# Mutating an antibody Fv against hydrogenase maturation factor HypA

The target is HypA from Actinomycetes: MAVPQSGLTRSQRAYRQRKPATTGPTVHEFAITQSVVDAACERAAGRRVRSVRVRVGALTAVVPEAMRFCFDLVSEGTSLEGARLDIDQRPGIGLCRTCGRTVSLDDHVLLCHCGSADLAVVSGRELEIVSMEVG

The starting binder is an antibody Fv: VH: EVQLQQSGTVLARPGTSVKMSCKASGYTYTDPFSHWVKQRPGQGLEWIGSISMDSRTTNYKQKFKGKAKLTAVTSASTAYMEVNSLTNEDSAVYYCTRLEMDIYFFYWGQGTLVTVSA VL: DIQMTQTTSSLSASLGDRVTIGCRASQDISKIVNWYQQKPDGAVRLLIYYFDNLASGVPSRFSGSGSGTHFSLTISNLEQEDIGTYFCHQNYDLPWTFGSGTKLEIK

Structure prediction before any mutation:
Amino acid sequence: MAVPQSGLTRSQRAYRQRKPATTGPTVHEFAITQSVVDAACERAAGRRVRSVRVRVGALTAVVPEAMRFCFDLVSEGTSLEGARLDIDQRPGIGLCRTCGRTVSLDDHVLLCHCGSADLAVVSGRELEIVSMEVG
Amino acid sequence: EVQLQQSGTVLARPGTSVKMSCKASGYTYTDPFSHWVKQRPGQGLEWIGSISMDSRTTNYKQKFKGKAKLTAVTSASTAYMEVNSLTNEDSAVYYCTRLEMDIYFFYWGQGTLVTVSA
Amino acid sequence: DIQMTQTTSSLSASLGDRVTIGCRASQDISKIVNWYQQKPDGAVRLLIYYFDNLASGVPSRFSGSGSGTHFSLTISNLEQEDIGTYFCHQNYDLPWTFGSGTKLEIK
């Protein structure tokens, strides 16, 4: 069976999937979003959800725009259908245990410029529902 | 609640030394590095150095090497700073600060005032 | 050493005003910039970390922004309690360095 095309060539889709930020969702974003919607539905306990606020760290590699797209699709037919998704992005931050410097992990490189890989990751792995509005 | 409690005001003569303390309490997951910052009257903040509560590794701003000595007693959650050969330039408020990693929050002590006068 | 420059040393504003305090790093610091408030009694409080993240317990009228090596703290709807001196801080590299501070007064 041929894979559906969305107006891009096969090479363009593969290229875009290798570059985060400006393209459609990956399997990763679908899986993450499905997990969030499932958890939110469970917490809603049958009540209609008007909004969900989700905290997402940079190290999850989730692209917010892709997550919003996935959320609209995955939430159809659930308690979350039509709900507003608010994404609270958190930066990737590491602390070097060797020298005490702070390291940005937004590029997913877990290495201090002192040469140490002994980092405590203090921000960037978040994936959690912060709040929901039901009614 | 996380607190950094610093030792009290010091009045000192030129040429002497002072040793001040910073005791941490109420935290669950902290950066092992304890940092020290100097503020002269009416002026900005100047980093002095840091010490790892775990390994005792120290870092000093170049101008404070040999001037300030950082030590720690890990079992007491207390960092110490000794400033030697005091001059009028050492009159300042000295702060300690540490990061609580769970919420990414730098807590600051209340400061230790050191006044050096003849 | 990385220099952090705050060109405005003092600022006077009215209750309810919106003020913006700027800070420039002398080199790229991967946006590892924090903002602190120092109250007149000397107490120092973290407001913003990693250029635009609001610290726990800080009112939402405080916000941070930045691009390249230029960073800003914005205080909207000024309140009397906002009196104090505001410092930017880089903890990207050692030694840590701070801006010279911007003293905020409410007229």

Binder residues are marked HC (heavy chain) or LC (light chain), and unmarked residues belong to the target. Numbering runs sequentially along each chain and follows no antibody convention. All structures and binding outcomes described here come from a prediction model, and none has been measured.

The site spans strands and loops from Q89 to D106, together with H113 and V122. The heavy chain covers the nonpolar side chains of I93, L95 and V122 and the turn around C99. The light chain meets a more polar surface, which includes the strand from R101 to S104 and the charged residues R90 and D106. Each variant is built on the best design so far, called the reference, and compared with it.

## Variant 1: F to K at HC position 105 and L to F at LC position 94

HC F105, in CDR-H3, has no lasting contact with the target, while LC L94, in CDR-L3, rests against R101. Versus the starting reference, this variant is predicted to be the stronger binder.

HC K105 also stays clear of the target. LC F94 covers G100 as well as R101, LC Y50 settles against D106, and LC N91 loses its backbone-to-backbone hydrogen bond with T102. A flat ring plausibly suits the backbone that glycine leaves exposed, but neither mutation is tested alone. Both are carried forward in the new reference.

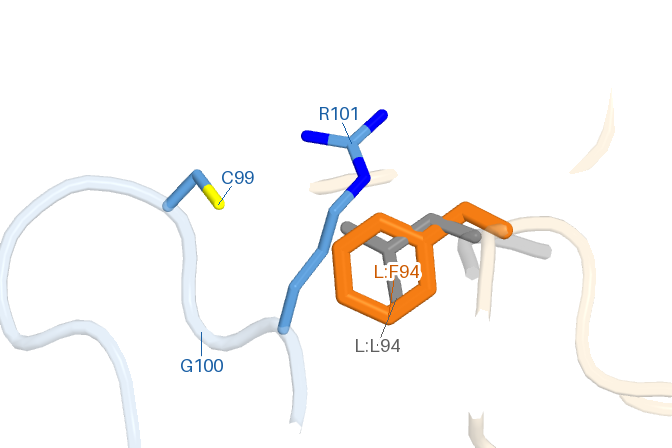
L to F at LC position 94 beside C99, G100 and R101, with the old side chain gray, the new one orange and target residues blue. Only one of the repeated predictions is pictured each time, with dashes for its possible hydrogen bonds; the text goes by what most predictions agree on, which may be fewer bonds.

## Variant 2: N to Q at LC position 53

LC N53, in CDR-L2, lies against the loop residue P91. The computed verdict on this mutation is beneficial.

Glutamine keeps the amide, adds a methylene group and still touches P91. Elsewhere, HC Y104 gains a hydrogen bond to T102. A subtle adjustment of the fit may be responsible, since the local contacts do not explain the gain. This variant becomes the reference.

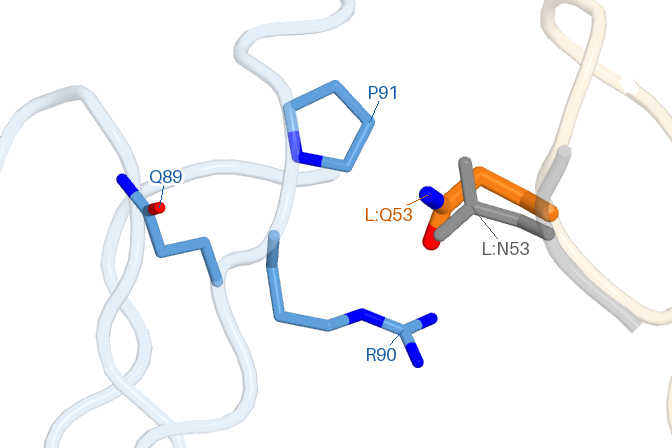
N to Q at LC position 53, with Q89, R90 and P91.

## Variant 3: D to S at HC position 31 and S to T at HC position 55

HC D31, in CDR-H1, leans on L95, and HC S55, in CDR-H2, has no regular partner on the target. In the double mutant, predicted binding is preserved.

HC S31 only grazes L95, and HC T55 remains off the interface. Aspartate is a poor chemical match for leucine, so the weakened contact probably contributes little. The reference is unchanged.

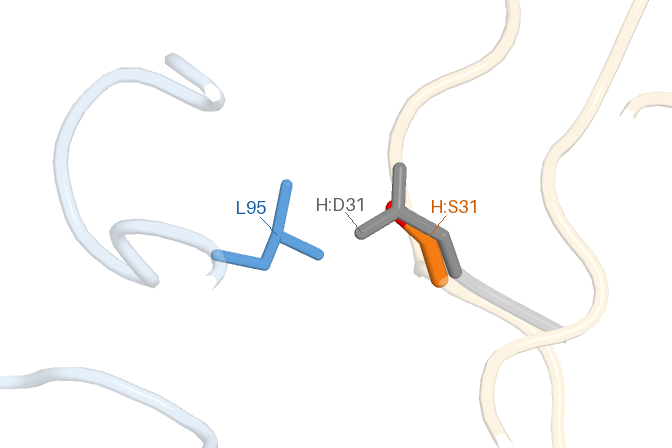
D to S at HC position 31, with L95.

## Variant 4: N to K at LC position 91

LC N91, in CDR-L3, forms a hydrogen bond with the strand residue T102. The expected effect of lysine here is that binding gets much weaker.

A bond between backbones replaces the side-chain hydrogen bond. HC Y104 loses its hold on I93 and T102, and LC F94 leaves G100, although HC F33 now reaches R97. The long, charged side chain seems to fit badly where both binder chains converge on T102. The mutation is discarded.

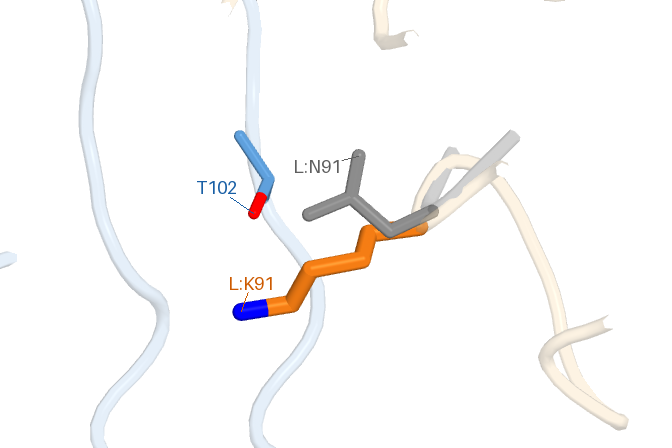
N to K at LC position 91, with T102.

## Variant 5: N to D at LC position 91

The starting point is again LC N91 and its hydrogen bond to T102. Engineered into the reference, aspartate is predicted to preserve binding.

LC D91 keeps that bond and adds one between the backbones. Aspartate is nearly the same shape as asparagine and can also accept a hydrogen bond, which suggests that a short polar side chain suffices, even with a negative charge. With no gain, the reference keeps LC N91.

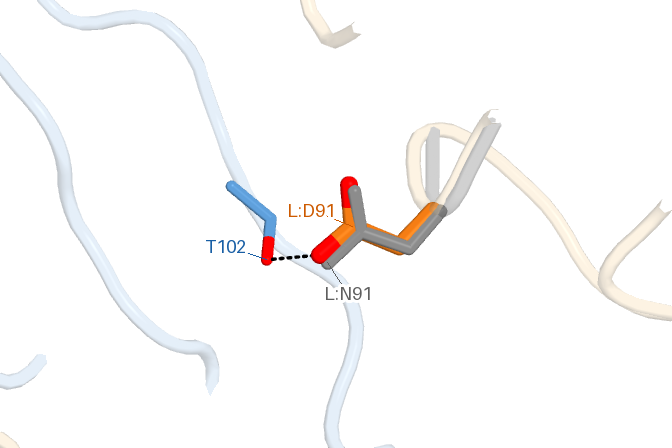
N to D at LC position 91, with T102.

## Variant 6: I to N at LC position 32 and Y to Q at LC position 49

LC I32, in CDR-L1, lies across T102 and V103. The framework residue LC Y49 hydrogen-bonds to R90 and sits against I93. Carrying both mutations, the Fv is modelled as a far weaker binder than the reference.

LC N32 merely brushes T102, and LC Q49 hardly reaches R90. Contacts also disappear between HC L99 and L95 and between LC Y50 and S104, as does the bond from HC Y104 to T102. The amides probably cannot replace the lost nonpolar surface, though the cost of each is unknown. Neither is kept.

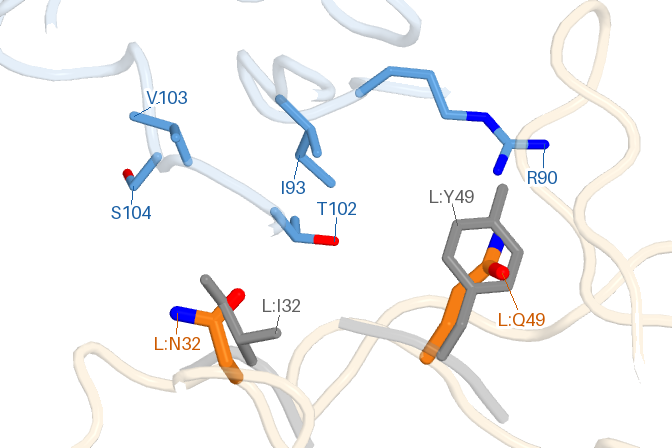
I to N at LC position 32 and Y to Q at LC position 49, with R90, I93, T102, V103 and S104.

## Variant 7: Y to L at LC position 49 and F to R at LC position 94

LC Y49 bridges R90 and I93, while LC F94 covers G100 and R101. Versus the reference, this variant is predicted to be much the weaker binder.

LC L49 has no hydroxyl for R90 and only skims I93. LC R94 places a positive charge close to R101. Lost contact and charge repulsion may both contribute, and a regained backbone bond between LC N91 and T102 does not compensate. The reference stands.

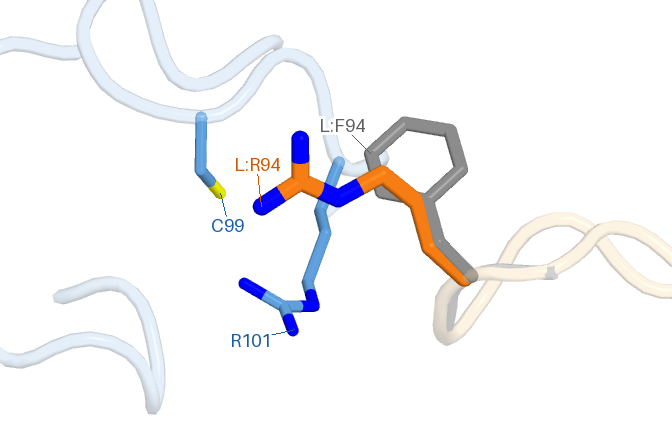
F to R at LC position 94, with C99 and R101 and the old binder overlaid on the new pose.

## Variant 8: D to S at HC position 31

HC D31, the neighbor of L95, is now mutated alone. The computed verdict is that the change is inconsequential.

Serine again makes only glancing contact with L95, and HC F33 picks up R97. Together with variant 3, this suggests that the aspartate is dispensable. Serine offers no advantage and is not adopted.

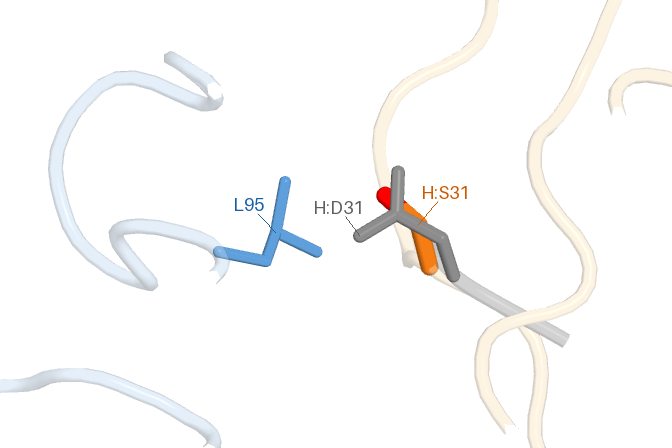
D to S at HC position 31, beside L95.

## Variant 9: R to G at HC position 56 and N to D at LC position 91

HC R56, in CDR-H2, makes no persistent target contact, whereas LC N91 bonds to T102. In this mutant, modelled binding is preserved.

HC G56 likewise has no partner, and LC D91 maintains the hydrogen bond. The result agrees with variant 5 and implies that the arginine does little for this interface. The reference stays as it is.

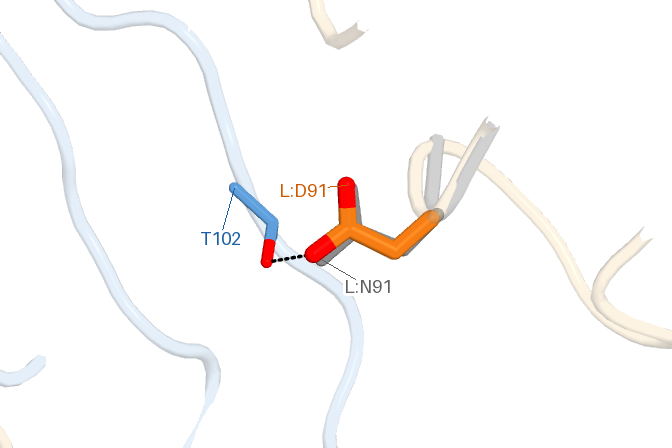
N to D at LC position 91, beside T102.

## Variant 10: Y to R at LC position 92

LC Y92, in CDR-L3, rests on the loop residue H113. The expected effect of arginine is that binding gets neither stronger nor weaker.

LC R92 forms a hydrogen bond with H113. Histidine can partner both rings and polar groups, so one interaction may simply substitute for the other. The reference retains tyrosine.

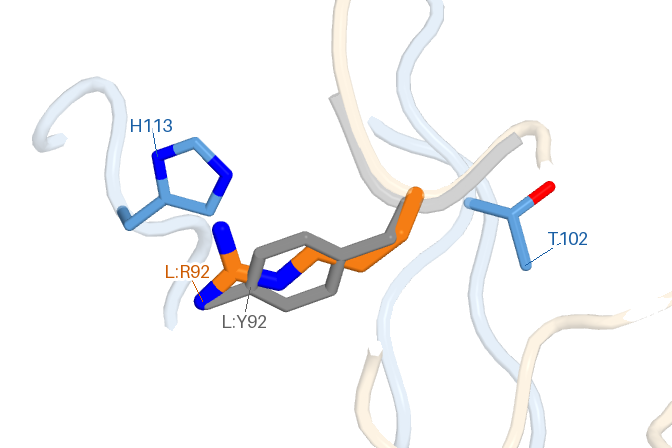
Y to R at LC position 92, with T102 and H113.

## Variant 11: Y to R at LC position 50 and N to V at LC position 91

LC Y50, in CDR-L2, nestles among P91, I93, S104 and D106, with hydrogen bonds to S104 and D106. LC N91 bonds to T102. Engineered into the reference, these mutations are predicted to loosen binding.

The binder shifts on the target. LC R50 now bonds to the backbone of V122, touches S123 and forms a salt bridge with E126, while LC V91 bonds to T102 only through its backbone. The heavy chain gains contacts at R97 and C99 but gives up some with I93, L95 and V122. The new polar interactions apparently do not repay the loss of the original fit, though the two mutations cannot be judged separately. Both are dropped.

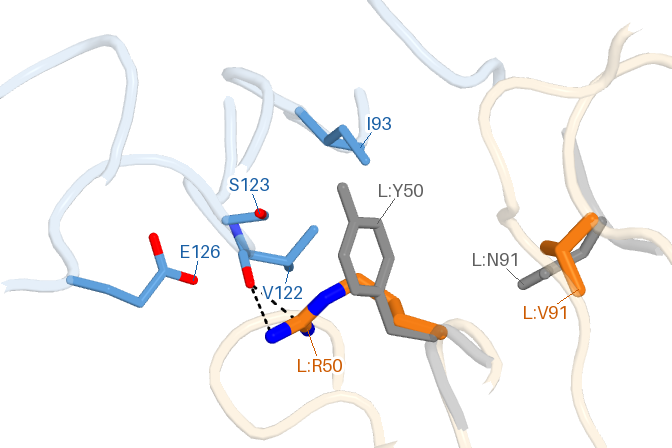
Y to R at LC position 50 and N to V at LC position 91, with I93, V122, S123 and E126 and the old binder overlaid on the new pose.

## Variant 12: Y to F at LC position 92

This mutation removes the hydroxyl from LC Y92, which lies against H113. Carrying phenylalanine, the Fv is expected to bind no differently from the reference.

LC F92 keeps the contact with H113, so the hydroxyl appears unnecessary. The reference is again retained.

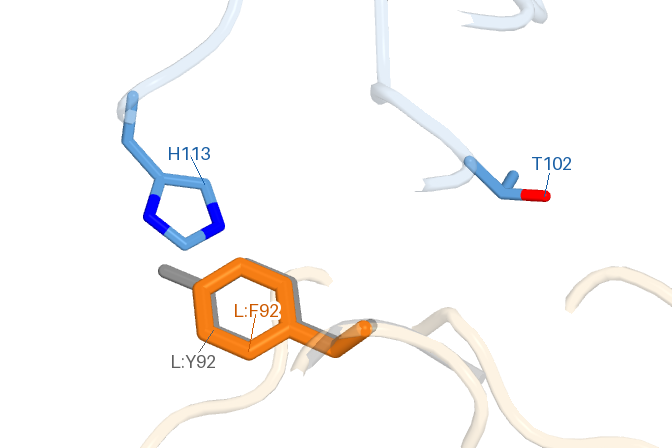
Y to F at LC position 92, with T102 and H113.

## Variant 13: Y to S at LC positions 49 and 92

LC Y49 engages R90 and I93, and LC Y92 engages H113. Versus the reference, the double serine variant is predicted to be the weaker binder.

LC S49 has no lasting target contact, and LC S92 only grazes R101, T102 and H113. LC D93 also leaves H113, while HC N59 gains a bond to the backbone of C99. Serine is probably too short to stand in for these rings. Variants 6 and 7 cast suspicion on the loss of LC Y49, but position 92 may contribute too. Neither mutation is kept.

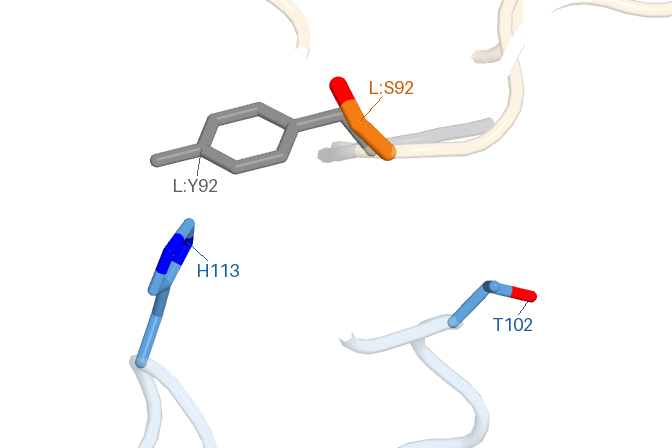
Y to S at LC position 92, with T102 and H113.

## Variant 14: Y to F at HC position 104

HC Y104, in CDR-H3, presses against I93 and V122 and hydrogen-bonds to T102. The computed verdict on removing its hydroxyl is inconsequential.

HC F104 stays on I93 and V122 and touches T102 without the bond. The ring therefore seems to matter more than the hydroxyl. The reference keeps tyrosine.

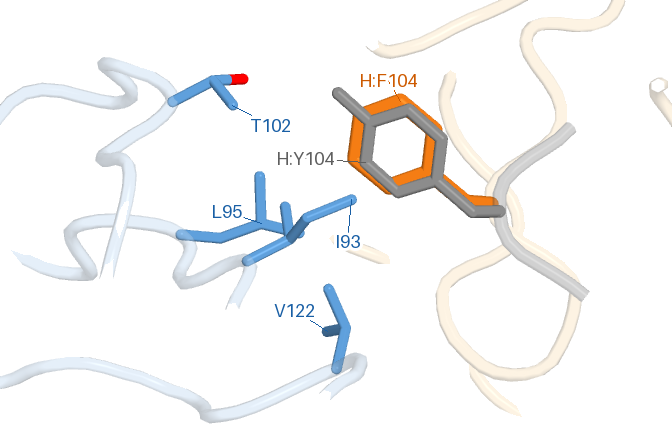
Y to F at HC position 104, with I93, L95, T102 and V122.

## The final design

The best design overall is variant 2: VH: EVQLQQSGTVLARPGTSVKMSCKASGYTYTDPFSHWVKQRPGQGLEWIGSISMDSRTTNYKQKFKGKAKLTAVTSASTAYMEVNSLTNEDSAVYYCTRLEMDIYKFYWGQGTLVTVSA VL: DIQMTQTTSSLSASLGDRVTIGCRASQDISKIVNWYQQKPDGAVRLLIYYFDQLASGVPSRFSGSGSGTHFSLTISNLEQEDIGTYFCHQNYDFPWTFGSGTKLEIK

It carries F to K at HC position 105, N to Q at LC position 53 and L to F at LC position 94. It is predicted to bind far better than the starting Fv, with moderate confidence in the modelled interface.

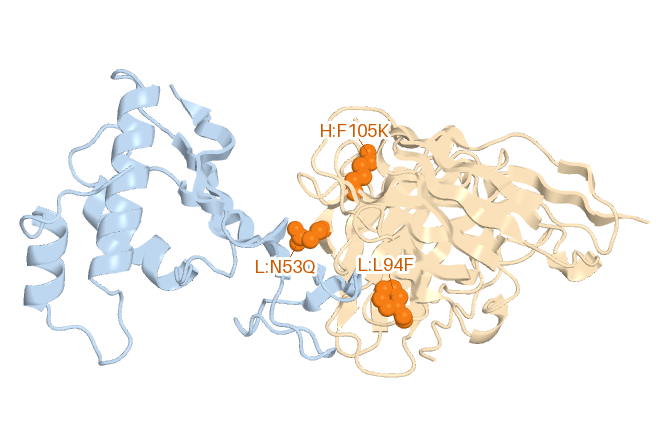
The final complex, with the target pale blue, the binder pale orange and side chains that differ from the start as orange spheres.

## What HypA wants from a binder

The predictions favor nonpolar cover for I93, L95 and V122. HC L99 and HC M101, both untested, supply it alongside an aromatic ring at HC position 104, where tyrosine and phenylalanine serve equally. The favored light chain keeps LC I32 against the T102 strand, with LC Y49 and LC Y50 combining ring contacts and hydrogen bonds. The evidence for these three residues comes only from paired mutations.

At LC position 91, the predictions favor a short hydrogen-bonding residue, either asparagine or aspartate. They prefer glutamine to asparagine at LC position 53, and phenylalanine at LC position 94 is part of a beneficial pair with HC K105. LC position 92 accepts tyrosine, phenylalanine or arginine, and HC positions 31, 55 and 56 tolerate the mutations tried.

The clearest choice to avoid is lysine at LC position 91. The paired results also argue against smaller side chains at LC position 49, arginine at LC position 50, asparagine at LC position 32, and a positive charge at LC position 94 facing R101.